Researcher: The target is a DUF86 domain-containing protein from the Terrabacteria group.

Target sequence: MTRGTGERLDDVIRACGVIGEYVSDDALPEHLVYDAVRMRLVEIGEAVRMLPGELTRTEPSIPWGKVSLLAERLTRRYFDTTPTVVFGTARTDVPHLCAAARRLRVAHVDDGTI

Starting minibinder: SFKDRFLSGFEAEYAQSQIKFLFERYPDDPELQALAKKFQEAMAADPNADVFDIVQELEALHAKLEAQ

In silico complex, binder last:
């Protein structure tokens, strides 16, 4: 099944939203939030990797190349990032990524082009 | 700038893991020793340094060493 660009942007936006909910809920156990956020970052990286470069270049404030490598790097056996970095990324970087993805989503849906 | 600091903590921890992994396998490689020193100097100067270029150099070195 081939996922379209709009669907991949929806995947990014949804994963960013889930991350935001998890890091805002102080009642959740930290180790579960950590694992859930890591998985959402992997999903974000995979979706971004498949986005057309001509689309992502219209949002140059996001280093899309760094984002597209998240899935590969987070799944390497020798890399076990700390909760400090995961939660810092979730609180500071993910909101900016989500905003950029939402802008791309509007542009893609409204005129059917990049 | 914001773009330079985007994912900087992630990139720094990934570089640390790469360097550790590569030293366990190729402890005497002079390019690895030079890149590890470059990384340590960048982090000492600014713990939020953008080390993405160092990570990419380590990836290229890793691929080169595995091909030998």
């Amino acid at each position: 099944m081939t996922r379209g660009t709009g669907e991949r942007l929806d995947d990014v936006i949804r994963a960013c939203g889930v991350i935001g909910e998890y890091v805002s809920d102080d009642a959740l156990p930290e180790h579960l939030v950590y694992d859930a956020v890591r998985m959402r970052l992997v999903e974000i990286g995979e979706a971004v990797r498949m986005l057309p470069g001509e689309l992502t270049r219209t949002e140059p404030s996001i280093p899309w190349g760094k984002v597209s490598l998240l899935a590969e790097r987070l799944t390497r056996r020798y890399f076990d990032t700390t909760p400090t970095v995961v939660f810092g990324t979730a609180r500071t970087d993910v909101p900016h990524l989500c905003a950029a993805a939402r802008r791309l989503r509007v542009a893609h849906v409204d005129d059917g082009t990049i | 700038s914001f773009k330079d600091r985007f994912l900087s903590g992630f990139e720094a921890e990934y570089a640390q893991s790469q360097i550790k992994f590569l030293f366990e396998r190729y402890p005497d490689d002079p390019e690895l020793q030079a890149l590890a020193k470059k990384f340590q100097e960048a982090m000492a100067a600014d713990p939020n340094a953008d080390v993405f270029d160092i990570v990419q150099e380590l990836e290229a070195l890793h691929a080169k060493l595995e091909a030998q």

Modeller: Every structure here, and every gain, loss or tie in binding, is computed rather than measured.

Researcher: In what direction, if any, does swapping the binder's phenylalanine 10 to alanine move binding?

Modeller: Downward, in the prediction. Phe10, in the first helix, rests against target Leu74, Phe79 and Val85. Alanine only grazes this hydrophobic patch, probably leaving it underfilled.

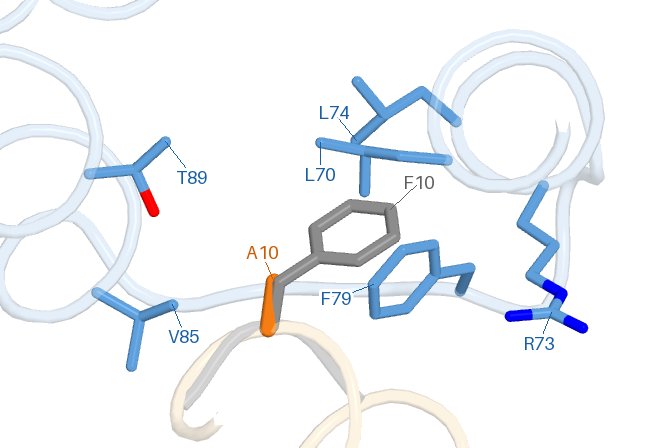
Phenylalanine 10 to alanine near target Leu74, Phe79 and Val85, with the old side chain gray, the new orange and the target's residues blue. These views use one predicted model apiece and draw its polar contacts as dashes; the text follows the consensus of the predictions, so the two can differ.

Researcher: Does phenylalanine 2 to glutamate make a weaker binder?

Modeller: No, the predictions are about equivalent. This loop position loses its contact with target His96, which apparently matters little. The starting design remains the current lead.

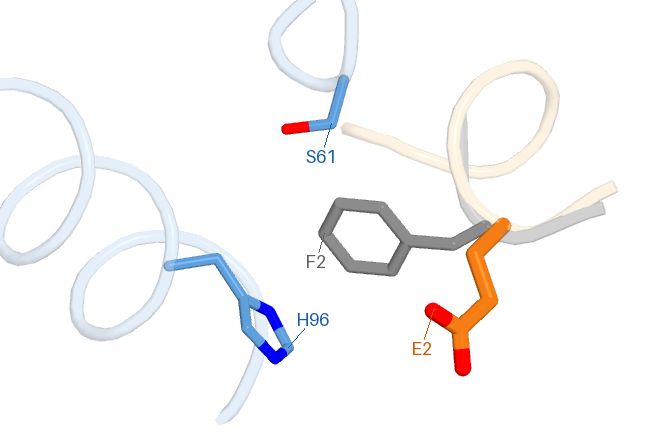
Phenylalanine 2 to glutamate near target Ser61 and His96.

Researcher: Do serine 17 to leucine, glutamine 18 to phenylalanine and phenylalanine 52 to aspartate weaken or strengthen association?

Modeller: They weaken it, as modelled. Leu17 trades target Tyr78 for Asp80, while Phe18 stays against Tyr78. In the third helix, Asp52 loses the ring's contact with target Leu69. Lost hydrophobic packing may contribute, but no swap is isolated.

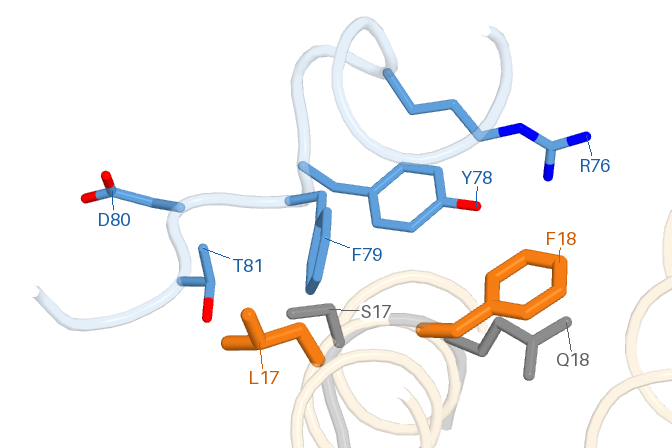
Serine 17 to leucine and glutamine 18 to phenylalanine near target Tyr78, Phe79 and Asp80.

Researcher: Is tyrosine 14 to phenylalanine favourable?

Modeller: Yes, it is predicted to be, and this becomes the current lead. The ring still meets target Arg73, Arg76 and Phe79, but no longer hydrogen-bonds to Arg76 and Tyr78. Perhaps those bonds don't repay the cost of stripping water from the hydroxyl.

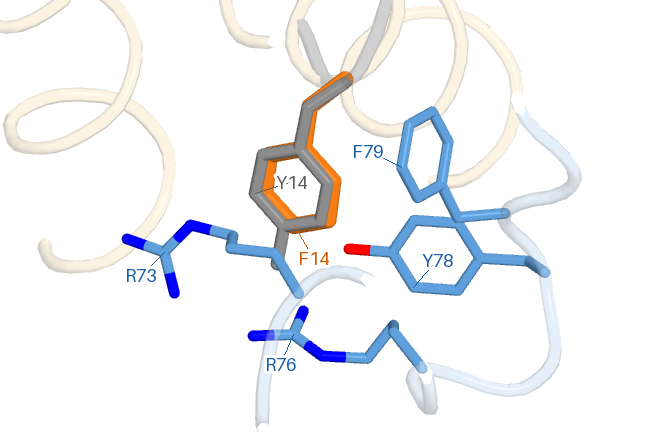
Tyrosine 14 to phenylalanine near target Arg73, Arg76, Tyr78 and Phe79.

Researcher: Which way do lysine 3 to arginine, phenylalanine 10 to leucine and glutamine 18 to serine move binding?

Modeller: Predicted binding stays put, so this design is set aside. Arg3 keeps a hydrogen bond to target Pro60's backbone and adds contact with Ser61. Leu10 keeps target Val85 but trades Leu74 and Phe79 for Thr89. Ser18 scarcely reaches target Tyr78.

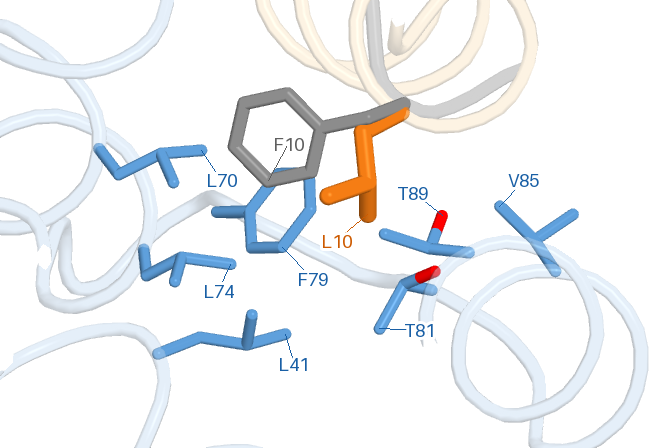
Phenylalanine 10 to leucine near target Leu74, Val85 and Thr89.

Researcher: Is the binder weaker with phenylalanine 14 to histidine, aspartate 50 to serine and phenylalanine 52 to serine?

Modeller: Yes, far weaker by prediction. The more polar His14 loses target Arg76, Ser50 gives up a salt bridge to target Lys66, and Ser52 loses packing against target Lys66 and Leu69. Any of these could contribute.

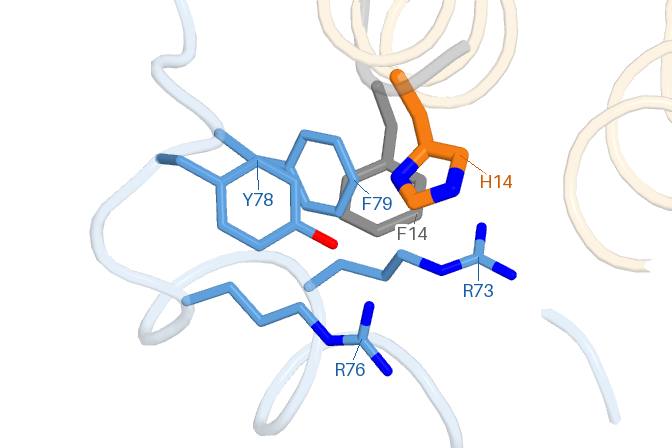
Phenylalanine 14 to histidine near target Arg73, Arg76 and Phe79.

Researcher: Do lysine 3 to arginine, phenylalanine 10 to leucine and histidine 62 to glutamate weaken or strengthen association?

Modeller: They strengthen the computed association, and all three carry forward. Arg3 keeps target Pro60 and Pro63, and Leu10 meets target Val85 and Thr89. Where His62 has no lasting contact, Glu62 forms a salt bridge with target Arg76 and hydrogen-bonds to Tyr78. That pairing plausibly helps, although the earlier tie with Arg3 and Leu10 also involves the swap at 18.

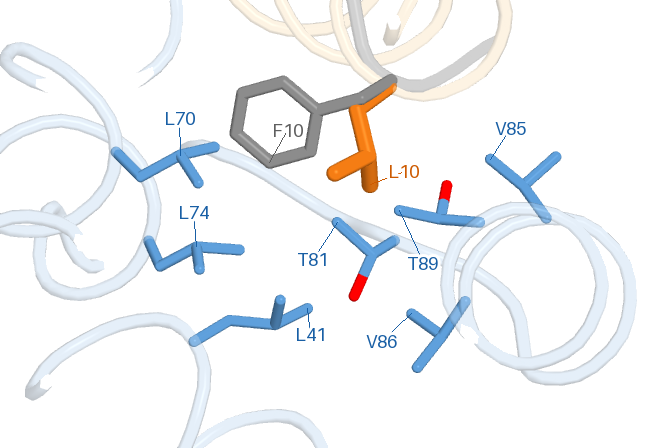
Phenylalanine 10 to leucine near target Thr81, Val85 and Thr89.

Researcher: Where do glutamate 11 to tyrosine and glutamine 18 to serine take binding?

Modeller: Upward, as predicted, and both join the current lead. Tyr11 replaces a salt bridge to target Arg73 with packing and hydrogen bonds to both Arg73 and Lys66, the latter bond through its backbone. Ser18 largely withdraws from target Tyr78 and Phe79. An aromatic ring may suit those long basic side chains, but the gain belongs to the pair.

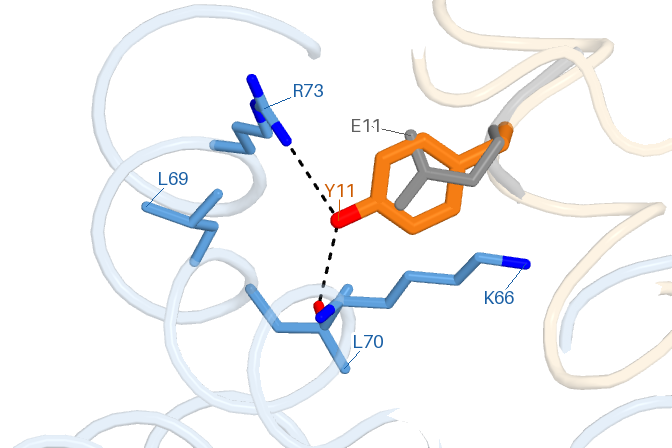
Glutamate 11 to tyrosine near target Lys66 and Arg73.

Researcher: Do leucine 10 to valine and tyrosine 11 to glutamine make a weaker binder?

Modeller: Yes, a much weaker one is predicted. Val10 still meets target Val85 and Thr89 and adds Phe79. Gln11 only lies against target Lys66, without tyrosine's hydrogen bonds, and binder Phe14 loses target Leu70 and Leu74. The pair seems to loosen neighbouring packing.

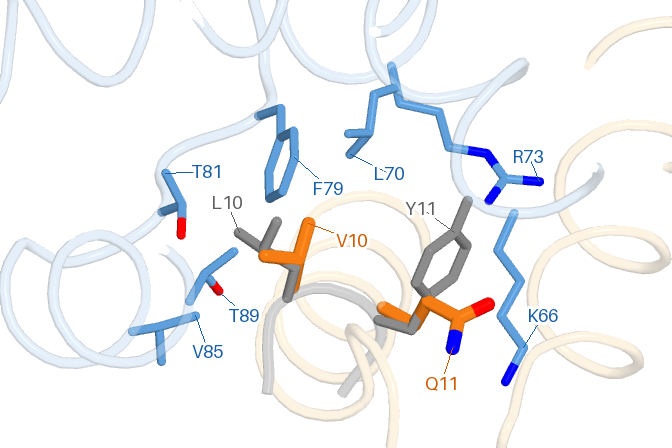
Leucine 10 to valine and tyrosine 11 to glutamine near target Lys66, Arg73 and Val85.

Researcher: Does glutamate 59 to glutamine weaken or strengthen association?

Modeller: It weakens the modelled association. Glu59, in the third helix, forms salt bridges with target Arg73 and Arg77 and hydrogen-bonds to Tyr78. Glutamine, similar in size but neutral, merely rests against Arg73, suggesting that the charge matters.

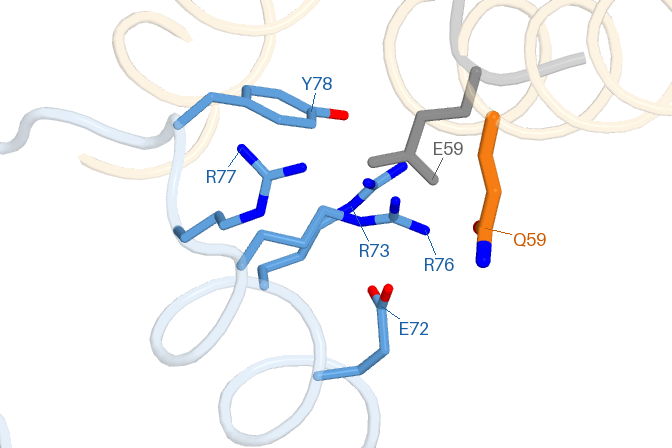
Glutamate 59 to glutamine near target Arg73, Arg77 and Tyr78.

Researcher: Are arginine 3 to leucine and phenylalanine 14 to tyrosine favourable?

Modeller: No, they are computed to be unfavourable. Leu3 cannot hydrogen-bond to target Pro60. Tyr14 regains bonds to target Arg76 and Tyr78 but leaves Leu70 and Leu74. This fits the earlier preference for phenylalanine, though either swap may contribute.

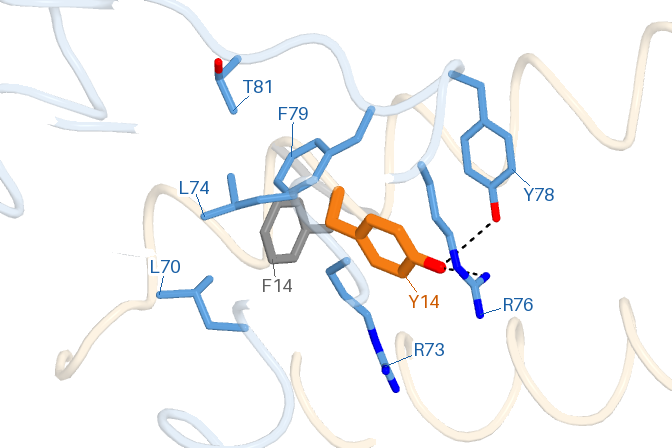
Phenylalanine 14 to tyrosine near target Leu70, Leu74, Arg76 and Tyr78.

Researcher: In what direction does glutamate 41 to aspartate move binding?

Modeller: Neither up nor down, by prediction, so it isn't kept. This second-helix position makes no lasting target contact with either side chain.

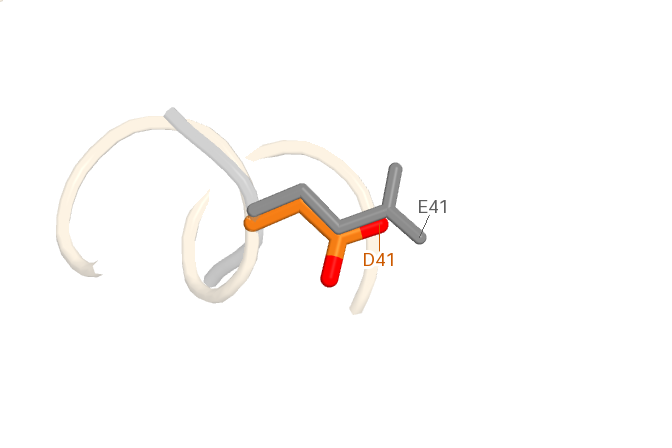
Glutamate 41 to aspartate, with no target residue close enough to draw.

Researcher: Is the binder weaker with phenylalanine 6 to arginine, tyrosine 11 to lysine and glutamate 59 to leucine?

Modeller: Yes, it is expected to be far weaker. Its placement is too uncertain to assign new contacts. Phe6 normally sits against target Ile62, Pro63 and Asp93. Removing two rings and an acid while adding positive charge plausibly suits this basic site poorly.

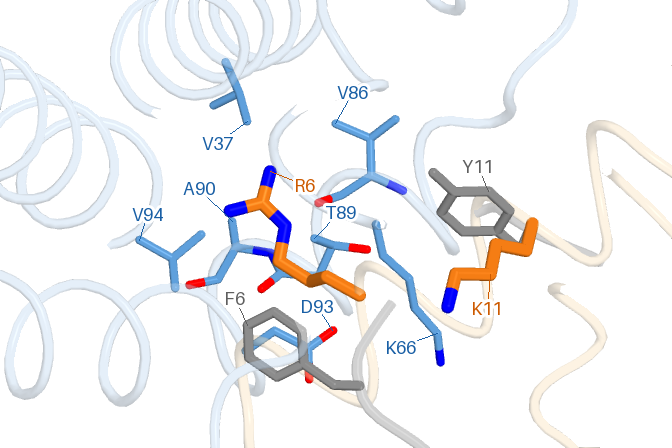
Phenylalanine 6 to arginine and tyrosine 11 to lysine, overlaid on the earlier design's pose near target Lys66 and Asp93.

Researcher: Do arginine 3 to lysine, arginine 25 to lysine and aspartate 50 to asparagine weaken or strengthen association?

Modeller: Neither, as modelled, and the current lead stands. Lys3 keeps the bond to target Pro60, and binder position 25 has no steady partner either way. Asn50 turns the salt bridge with target Lys66 into a hydrogen bond, which apparently suffices.

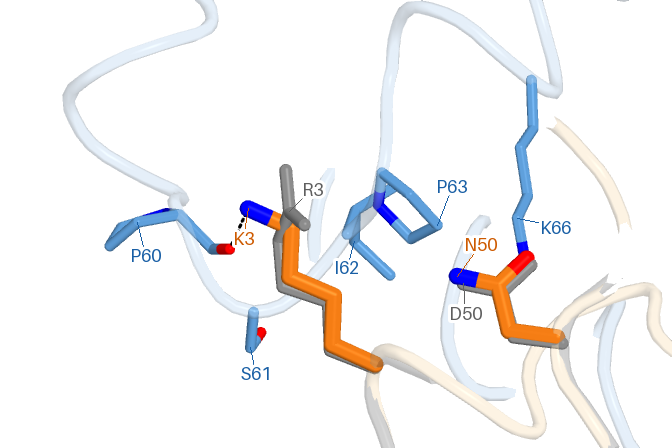
Arginine 3 to lysine and aspartate 50 to asparagine near target Pro60, Pro63 and Lys66.

Researcher: Are phenylalanine 6 to methionine and serine 18 to aspartate favourable?

Modeller: No, the prediction is unfavourable. Met6 keeps the ring's partners and adds target Leu97, and Asp18 gains salt bridges to target Arg73 and Arg77. However, binder Tyr11 loses target Arg73, and binder Leu7 loses target Leu70. The new contacts may displace better ones.

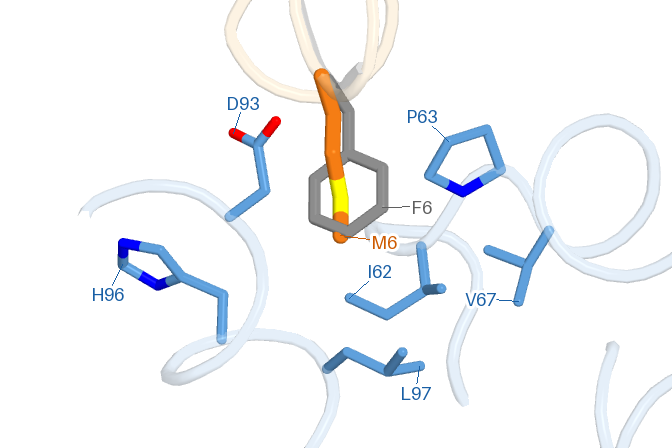
Phenylalanine 6 to methionine near target Ile62, Pro63, Asp93 and Leu97.

Researcher: Which way does phenylalanine 6 to lysine move binding?

Modeller: Sharply downward, in the model. Lys6 leaves target Ile62 and Pro63 and only brushes Thr89, Thr92 and Asp93. Binder Arg3 also loses its hold on that target loop, suggesting that a hydrophobic residue at 6 anchors this end of the binder.

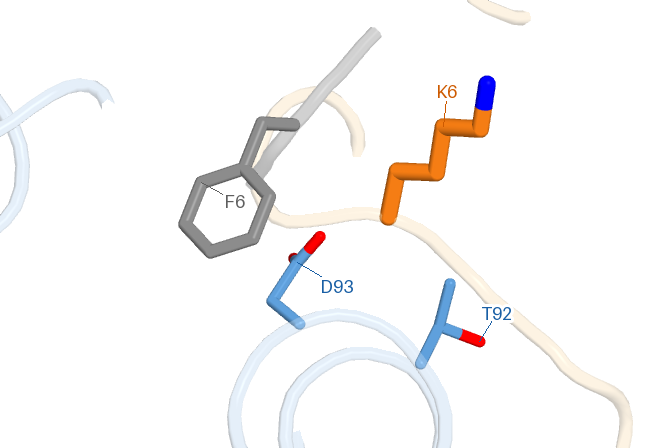
Phenylalanine 6 to lysine near target Thr92 and Asp93, with the old binder overlaid on the new pose.

Researcher: Do glutamate 13 to threonine, serine 18 to aspartate and phenylalanine 52 to aspartate make a weaker binder?

Modeller: Yes, predicted binding falls steeply. Thr13 keeps target Val85 but loses Thr81 and the hydrogen bonds to Thr82. Asp18 pairs with target Arg77, while Asp52 pairs with target Arg73 and abandons Lys66 and Leu69. The added salt bridges apparently cannot cover the losses.

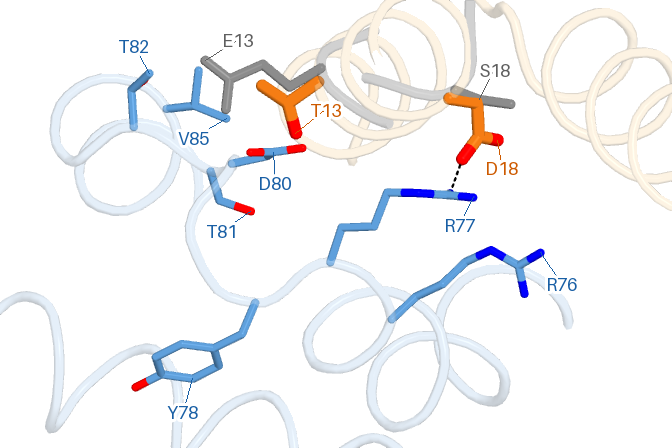
Glutamate 13 to threonine and serine 18 to aspartate near target Arg77, Thr82 and Val85.

Researcher: Does serine 17 to asparagine weaken or strengthen association?

Modeller: It weakens it, as computed. Ser17 touches target Tyr78 and hydrogen-bonds to Asp80, whereas asparagine bonds only to Asp80's backbone. Binder Tyr11 and Phe14 lose target Arg73 and Tyr78 respectively, so the larger residue may shift the helix.

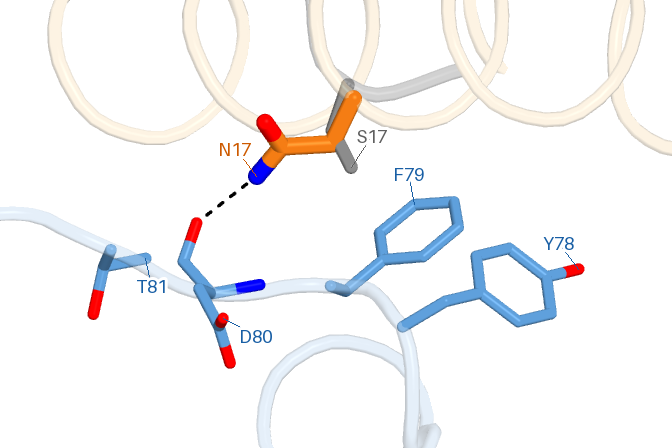
Serine 17 to asparagine near target Tyr78 and Asp80.

Researcher: Which design is best overall?

Modeller: The current lead, carrying Arg3, Leu10, Tyr11, Phe14, Ser18 and Glu62. It is predicted to bind far better than the start, with a confidently modelled interface.

Final sequence: SFRDRFLSGLYAEFAQSSIKFLFERYPDDPELQALAKKFQEAMAADPNADVFDIVQELEALEAKLEAQ

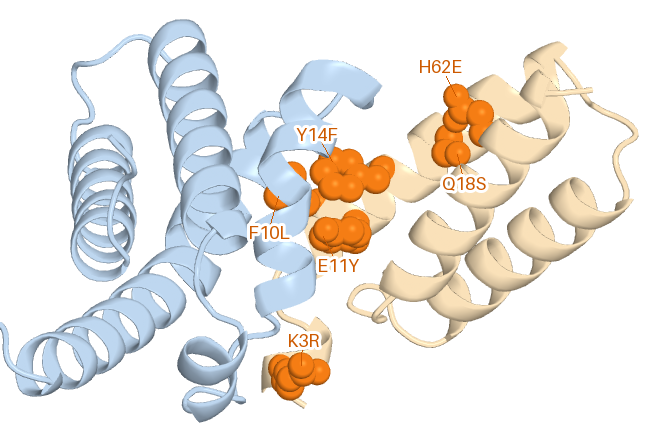
The final complex, with the target pale blue, the binder pale orange and side chains that differ from the start as orange spheres.

Researcher: What does this target want from a binder?

Modeller: The predictions favour hydrophobic anchors: Phe6 against target Ile62 and Pro63, leucine or phenylalanine at 10 against target Val85, and Phe14 against target Leu70 and Leu74. They also favour an acid at 59 facing target Arg73 and Arg77, and a small serine at 17 beside target Asp80.

Combined swaps give less direct support for Tyr11 and Phe52 around target Lys66, Glu13 at target Thr82, Glu62 now paired with target Arg77, and arginine or lysine at 3 bonding to target Pro60.

On the binder, the predictions argue against positive charge at 6, alanine at 10, a hydroxyl on the ring at 14, a neutral residue at 59, and sacrificing packing to gain salt bridges.